# Designing a minibinder for a Sphingomonas adhesin head protein

The target is a putative auto-transporter adhesin head GIN domain-containing protein from Sphingomonas.

Target sequence: MRYLLAPLLLLLSSPAFAQPSTASRTESVGSFDRVRVEGPFEVRVTIGSPRATITGDPRATQAVAVRVDGTTLSVRKGAGGWGEQPRGEQGRGAGPIVVTLSTPGLTSASVAAGGRLTIAKMRGMRVDVTVSGNGSLSVAAADTDQLNATLIGTGKMTLAGRAARARLVTSGPGAIDASGLAVNDLTVHLDGVGETKAAARYTAQVTNSGLGTVTVTGAAKCRVDAAAGGPVVCGKDGAPS

Starting binder sequence: SIDDLSPAGREAMRELIRAWRAGAGLEEIVELIEQFARDHGLEDDADFIMDVFNDFMYLMFDDEALDDFLRQ

Computed backbone of the complex, before any changes:
């Protein structure tokens, strides 16, 4: 009889611990081709029929408002405000909220007040993306004639895919990483101490008004204005100017 | 697009162009759009806010589009 091994194995076999409670609501929404995130929410956008899914702690998910106004879907604080004070469960009840959106096409996206926006695909003749403040925005696959990216403040933007023309504008210490974006004709404006990484095939125009860093890879013919002395690397050999 | 701006959107755009030419930074431009929206009861109109900002950025970096806008 080997009963001494059975009690030890039972003590080592952990029963399923109580999992944190999560809820998921899926709703059809009106058609939208623009997304605006205002507040510290995680939002993910994929291709599909117009739909919104809010996942997280049931109490916290009620503090998030998702609305379509015109052709813009907005994600922001609900009527009860963000950070409803749970009684005695502050750390557990404040688990992350994720808003998952789908749309057939997205041409504009903006993030303000600390949001995190992840977009699988953006497509159209003109694509506009903006981060204002300390949030982040990423686009995994852009496909457009003209991409306009604006970063104001301390946040981060990551862009990949292709654009015939791209304009990247940064004001402040934030960073745009567009090294995965295949661009024919690139324009960069950097004002502040931030960083811009990009690639260009045919032409690149770079204006660096501060002490930040601009790096443009690829074979493009470069024109550089860096009057304040901020470093610019542009051209096939990676040599300045 | 710029051609699709409402009359309020066009009025906002002219104020933004004046402020930019007077040396306003982009953070100030964002604040001006928000204030214009509040003053005109448009603070909850996400299309207005996005259209005006996106078209402003397009105008400031496209000399032909800017010239066309100013001729109207």
């Amino acid at each position: 009889m080997r009963y001494l091994l059975a009690p030890l194995l039972l003590l080592l076999s952990s029963p399923a611990f109580a999992q944190p409670s999560t809820a998921s609501r899926t709703e059809s929404v009106g058609s939208f081709d623009r997304v605006r995130v205002e507040g510290p929410f995680e939002v993910r956008v994929t291709i599909g029929s117009p739909r919104a899914t809010i996942t997280g702690d049931p109490r916290a998910t009620q503090a998030v408002a998702v609305r379509v106004d015109g052709t813009t879907l907005s994600v922001r604080k609900g009527a009860g405000g963000w950070g409803e004070q749970p009684r005695g469960e502050q750390g557990r009840g404040a688990g992350p909220i994720v808003v998952t959106l789908s749309t057939p096409g997205l041409t504009s996206a903006s993030v303000a007040a600390g949001g995190r926006l992840t977009i699988a695909k953006m497509r159209g003749m003109r694509v506009d993306v903006t981060v204002s403040g300390n949030g982040s925005l990423s686009v995994a696959a852009a496909d457009t004639d003209q991409l306009n990216a604006t970063l104001i403040g301390t946040g981060k933007m990551t862009l990949a895919g292709r654009a015939a023309r791209a304009r990247l504008v940064t004001s402040g210490p934030g960073a745009i990483d567009a090294s995965g974006l295949a661009v024919n004709d690139l324009t960069v404006h950097l004002d502040g101490v931030g960083e811009t990484k990009a690639a260009a095939r045919y032409t690149a125009q770079v204006t660096n008004s501060g002490l930040g860093t601009v790096t443009v890879t690829g074979a493009a013919k470069c024109r550089v204005d860096a009057a304040a002395g901020g470093p610019v690397v542009c051209g096939k050999d990676g040599a300045p100017s | 697009s710029i051609d699709d701006l409402s009359p309020a959107g066009r009025e906002a755009m002219r104020e933004l162009i004046r402020a930019w030419r007077a040396g306003a930074g982009l953070e100030e431009i964002v604040e001006l759009i928000e204030q214009f929206a509040r003053d005109h009861g448009l603070e909850d109109d996400a299309d207005f806010i996005m259209d005006v900002f996106n078209d402003f950025m397009y105008l400031m970096f496209d000399d032909e589009a800017l010239d066309d806008f100013l001729r109207q």

None of these binders has been made or assayed, so every structure and binding effect here is a prediction.

## Helix 3 and its neighbors

Trial 1 makes Glu27→Lys, Asp51→Leu and Phe61→Gln in the starting binder, our first template (the best design so far). Together they are predicted to destabilize the complex severely. In the template, Glu27 on helix 2 lies against target Ile152, Asp51 on helix 3 forms a salt bridge with target Arg34, and Phe61 in the following loop covers target Arg167, Val169 and His189. Losing a charge pair and an aromatic ring could both matter, but the variant has no reliable pose to inspect.

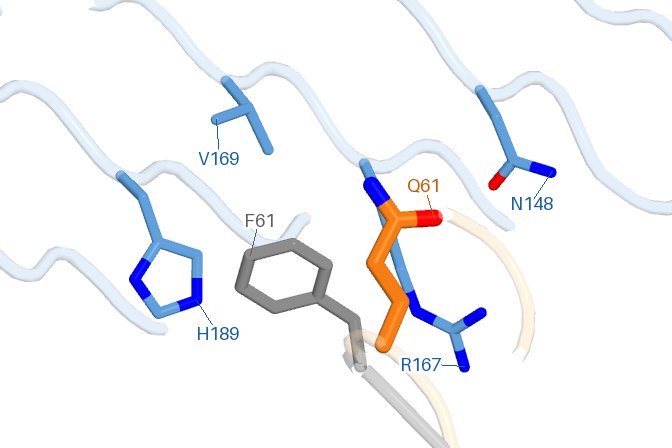
Phe61→Gln overlaid on the template's pose, with the old side chain gray, the new one orange, and target Arg167, Val169 and His189 blue. In every panel, a dashed line is a polar contact in that particular model; the discussion ignores those that don't recur across predictions.

Trial 2 enlarges two helix 3 residues with Met50→Phe and Tyr58→Trp, and the predicted destabilization is large. The template's Met50 nestles among target Arg34, Val35, Arg36, Thr72, Ser108 and Ala109, while its Tyr58 leans on target Arg126. A rigid ring may not fit where flexible methionine does, though the variant cannot be placed with confidence and the tryptophan could also be responsible.

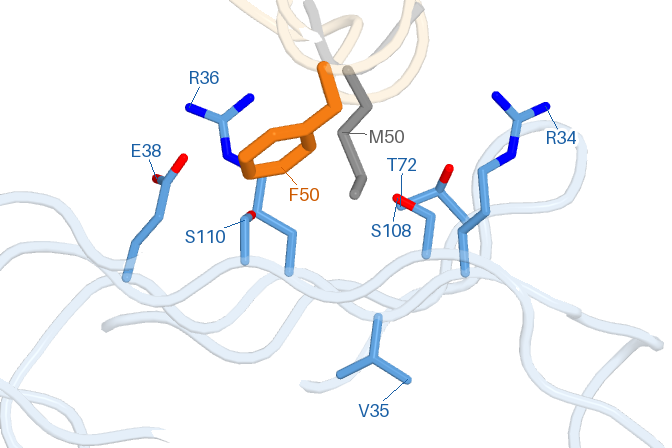
Met50→Phe on the template's pose, among target Arg34, Arg36, Thr72 and Ser108.

In trial 3, Glu27→Lys and Asn54→Arg are predicted to destabilize the complex greatly. Binder Asn54 hydrogen-bonds to target Ser108, reaches target Arg126 through its backbone and rests against target Asp128. No clear binding mode emerges, but both substitutions add positive charge facing an arginine-rich surface, and arginine is probably too long to reproduce the bond to serine.

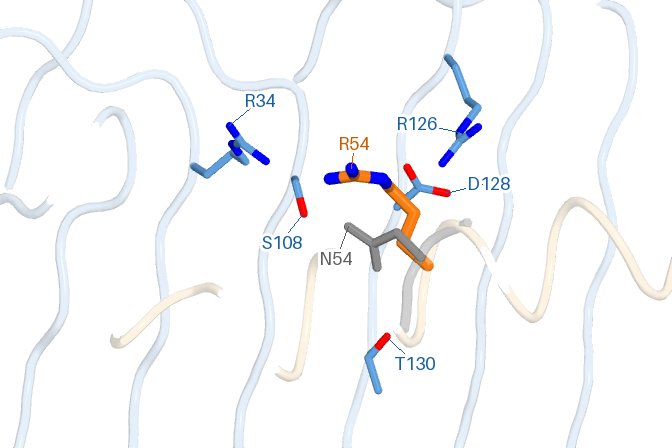
Asn54→Arg on the template's pose, near target Ser108, Arg126 and Asp128.

Trial 4 combines Leu26→Pro with Met50→Phe and Tyr58→Trp, leaving the modelled complex far less stable. Binder Leu26 normally touches target Ile152 and Ser171, and proline could shrink that contact or distort helix 2. The pose is uncertain, and since the other two substitutions already fare badly without it, proline's own cost is unknown.

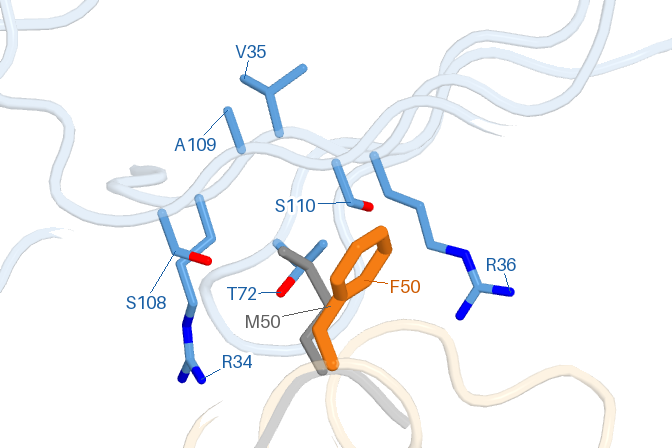
Met50→Phe on the template's pose, beside target Val35, Arg36, Ala109 and Ser110.

## The start of helix 3

With Ala46→Leu and Asp47→Pro, trial 5 is predicted to destabilize the complex sharply. Binder Ala46 sits against target Thr72. Its neighbor Asp47 pairs with target Arg34, touches Gly70, and hydrogen-bonds to the backbone of Thr71 and Thr72 and to the Thr72 side chain. Proline cannot replace that carboxylate and leucine may crowd the spot, which could explain why no dependable pose appears.

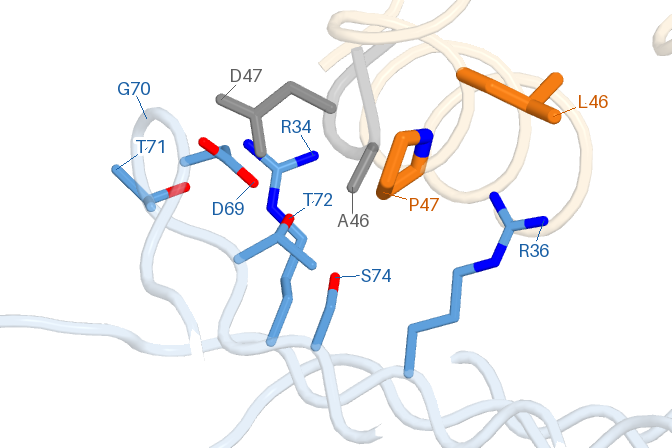
Asp47→Pro and Ala46→Leu on the template's pose, by target Arg34, Gly70, Thr71 and Thr72.

Trial 6 tries Leu26→Gln and Asp47→Tyr, and the prediction is a major loss of stability. Glutamine brings a polar amide to the position facing hydrophobic target Ile152, while tyrosine puts a bulky neutral ring where aspartate links target Arg34 to the nearby loop. Both look like mismatches, although the new contacts are unresolved.

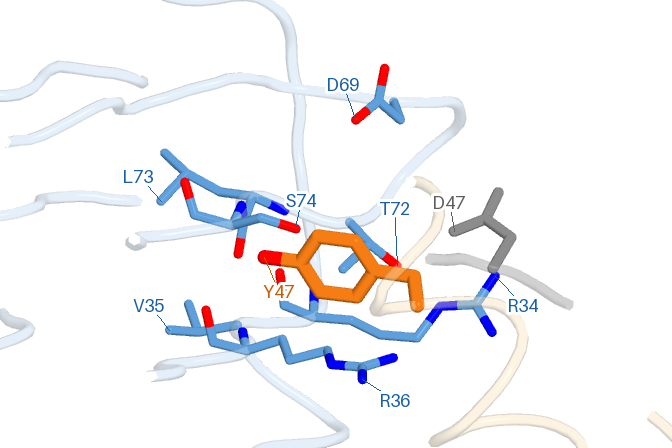
Asp47→Tyr on the template's pose, near target Arg34, Asp69 and Thr72.

## The patch around target Thr150 and Ile152

Trial 7 introduces Glu27→Met, Val30→Leu and Met57→Lys, a set predicted to destabilize the complex strongly. Binder Met27 keeps the contact with target Ile152, which Leu30, like valine before it, only grazes. Binder Met57 lies on target Thr150 and Val169, whereas Lys57 keeps Thr150, leaves Val169 and hydrogen-bonds to target Thr130.

Elsewhere, binder Glu34 gains a salt bridge to target Arg36, but binder Phe53 leaves target Thr150, and the Phe61 backbone loses its hydrogen bond to target Arg167. The new polar contacts may not repay the cost of a charge on this partly nonpolar patch.

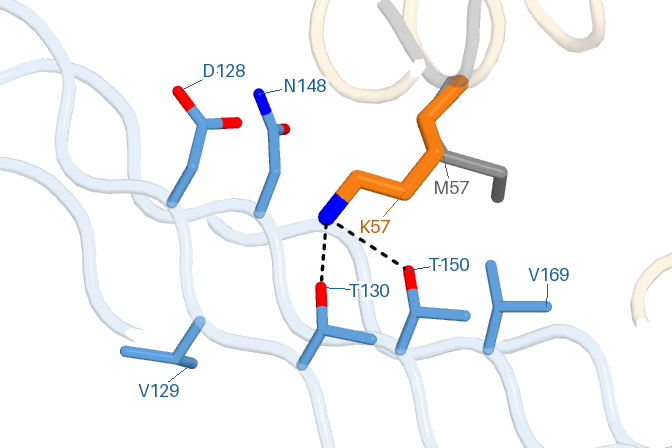
Met57→Lys with target Thr130, Thr150 and Val169.

Glu27→Asp, Met57→Lys and Asp62→Leu make up trial 8, and again a large destabilization is predicted. The variant has no trustworthy pose. Binder loop residue Asp62 only brushes target Arg167, so suspicion falls more on the lysine, or on the shorter Asp27 failing to reach target Ile152.

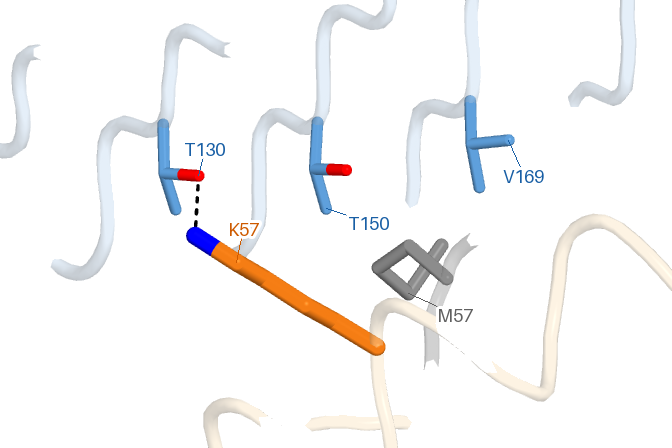
Met57→Lys beside target Thr130, Thr150 and Val169.

Trial 9 brings Leu26→Phe, Met50→Ala and Met57→Phe, and computed stability drops steeply. Alanine cannot fill the space that binder Met50 occupies between target Arg34, Arg36 and Ser108. That is a plausible cause, but without a settled pose we cannot judge how the new rings meet target Ile152 and Thr150.

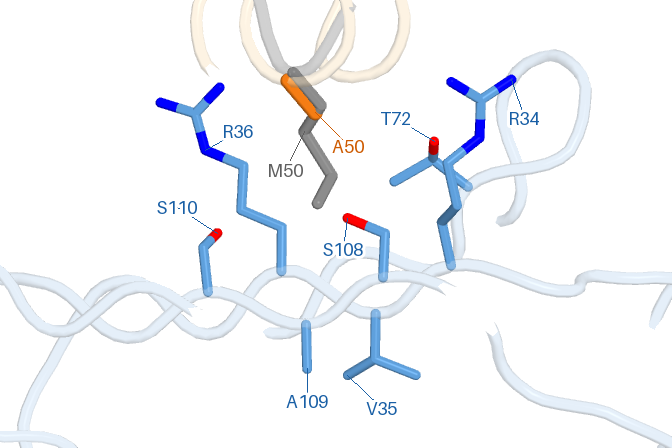
Met50→Ala on the template's pose, among target Arg34, Arg36, Ser108 and Ala109.

For trial 10 the substitutions are Leu26→Ile, Asp47→Leu and Met57→Tyr, which are expected to destabilize the complex heavily. Leucine resembles aspartate in shape but cannot make its bonds to target Arg34, Thr71 and Thr72. All three variants lacking Asp47 also lack a convincing pose, which suggests the acid matters, though each carries other changes.

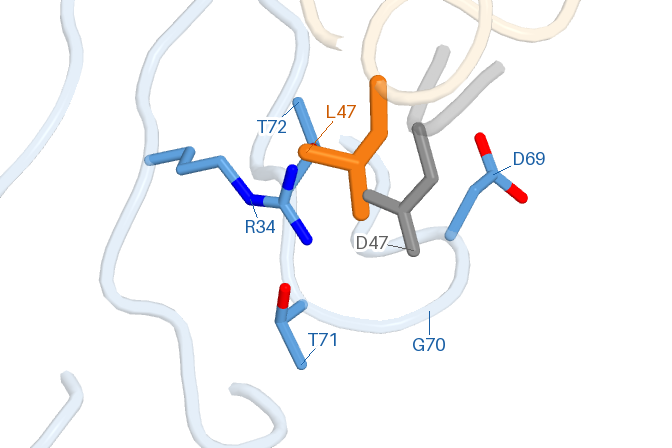
Asp47→Leu on the template's pose, facing target Arg34, Gly70, Thr71 and Thr72.

Trial 11 pairs Val30→Ile with Met57→Phe and is predicted to stabilize the complex. Binder Ile30 now rests on target Ile152, which valine hardly reaches. Binder Phe57 keeps target Thr150, trades Val169 for Ile152 and hydrogen-bonds through its backbone to target Arg167. The two helices appear to enclose Ile152 more snugly, though neither substitution can take sole credit.

Farther off, binder Asp44 adds packing and a backbone hydrogen bond with target Arg76, binder Met50 exchanges target Val35 and Thr72 for Ser110, and binder Phe53 leaves target Thr130. This design becomes the template, and it suggests that Phe57 is not the main problem in trial 9.

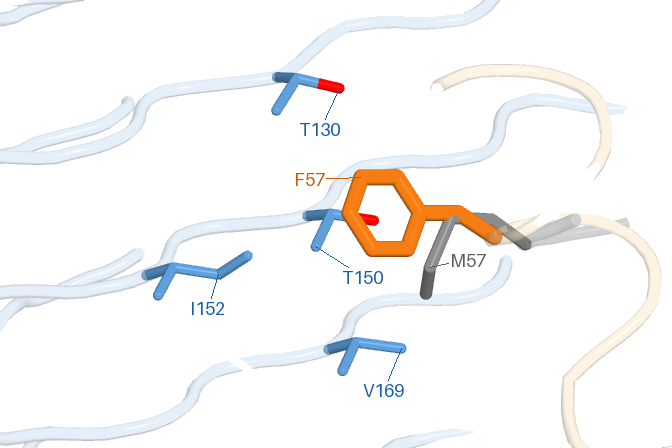
Met57→Phe with target Thr150, Ile152 and Val169.

Trial 12 applies Ile30→Tyr, Ala46→Gln and Phe57→Thr, and the complex is predicted to be much less stable than with the new template. Threonine is probably too small to span target Thr150 and Ile152, while tyrosine and glutamine may be too large beside target Ile152 and Thr72, respectively. The pose is too uncertain to separate these possibilities.

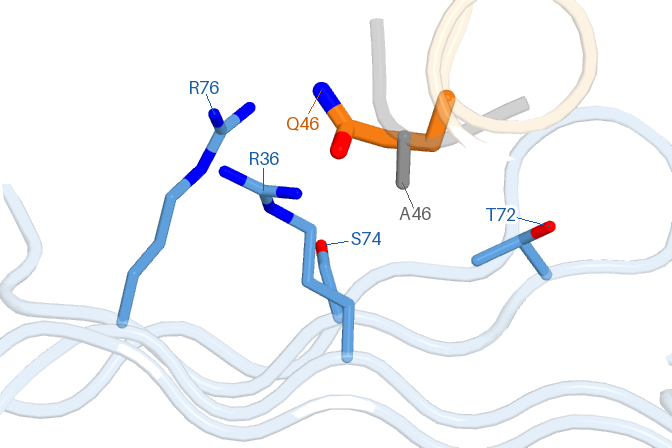
Ala46→Gln near target Arg36, Thr72, Ser74 and Arg76.

## Helix 3 between target Arg36 and Arg126

Trial 13 makes Met50→Ile and Tyr58→Phe, which are predicted to destabilize the complex by a wide margin. Isoleucine branches near the backbone and may not follow methionine's path between target Arg36 and Ser108. Binder Tyr58 lies on target Arg126, with a backbone hydrogen bond to target Arg167, and phenylalanine removes only its hydroxyl. With no firm pose, either change could be responsible.

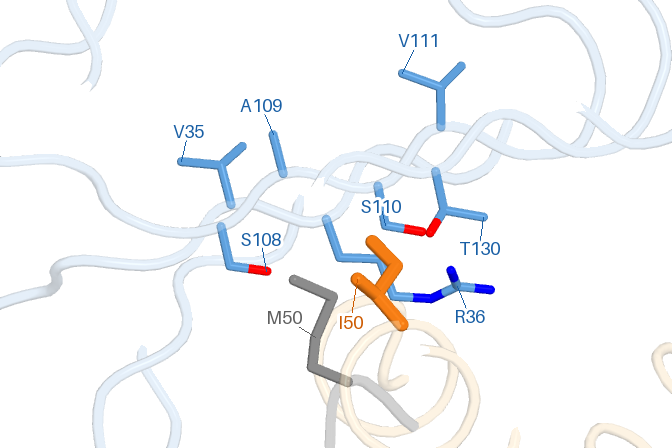
Met50→Ile on the template's pose, beside target Arg36, Ser108, Ala109 and Ser110.

In trial 14, Ile49→Met and Asp55→Glu stabilize the predicted complex. Binder residue 49 lies against target Arg36 either way. Binder Asp55, salt-bridged to target Arg126 in the starting design, scarcely reaches it in the current template. Glutamate restores the bridge, probably thanks to its extra methylene, and both substitutions are carried forward.

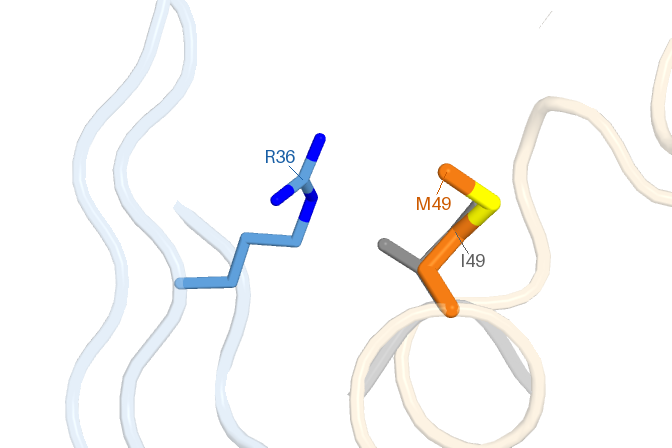
Ile49→Met beside target Arg36.

Trial 15 combines the reversion Met49→Ile with Phe53→Arg and Leu66→Ile. These are predicted to stabilize the complex and are kept. Binder Ile49 still meets target Arg36, and position 66 on helix 4 has no steady target contact before or after. The template's Phe53 only skims target Arg36, whereas Arg53 hydrogen-bonds to target Ser110 and lies along Thr130. Binder Tyr58 also gains target Gln146, while binder Met50 loses Ser110.

There are apparent costs, since Arg53 sits near the like charge of target Arg36 and binder Glu34 approaches target Glu38. The new contacts may outweigh these, but they explain the result only in part.

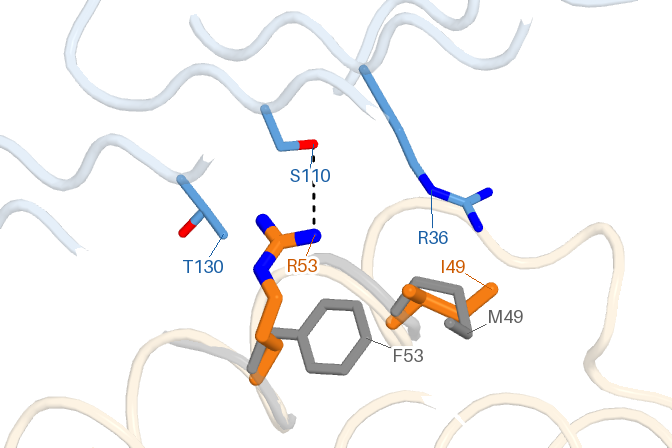
Phe53→Arg and Met49→Ile with target Arg36, Ser110 and Thr130.

## The interface as a whole

The trial 15 design is the best overall, with a confidently modelled interface and a complex predicted to be far more stable than the starting one. It carries Val30→Ile, Phe53→Arg, Asp55→Glu, Met57→Phe and Leu66→Ile.

Final binder sequence: SIDDLSPAGREAMRELIRAWRAGAGLEEIIELIEQFARDHGLEDDADFIMDVRNEFFYLMFDDEAIDDFLRQ

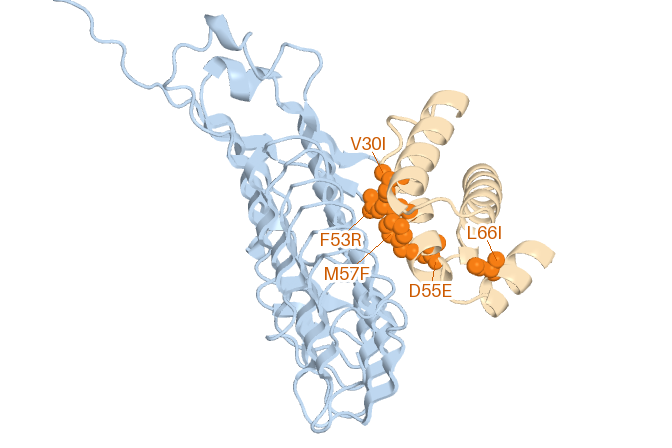
The final complex, with the target pale blue, the binder pale orange and side chains that differ from the start as orange spheres.

The predictions favor a binder that meets the target's arginines with acids: Asp44 for Arg76, Asp47 and Asp51 for Arg34, and Glu55 for Arg126. Between these, they favor flexible Met50, compact polar Asn54, small Ala46, and isoleucine or methionine at 49. Around target Thr150 and Ile152 they prefer hydrophobic Leu26, Ile30 and Phe57, with the binder's Tyr58 extending the interface over target Arg126, and its Met60 and Phe61 over target Val169.

They disfavor designs that replace binder Asp47 or Met50, or put lysine or threonine at 57, although those changes always come with others. Added positive charge seems to depend on location: variants with it at 27, 54 or 57 fare poorly, while arginine is accommodated at 53, where it finds both a hydrogen-bond partner and a surface to lie on.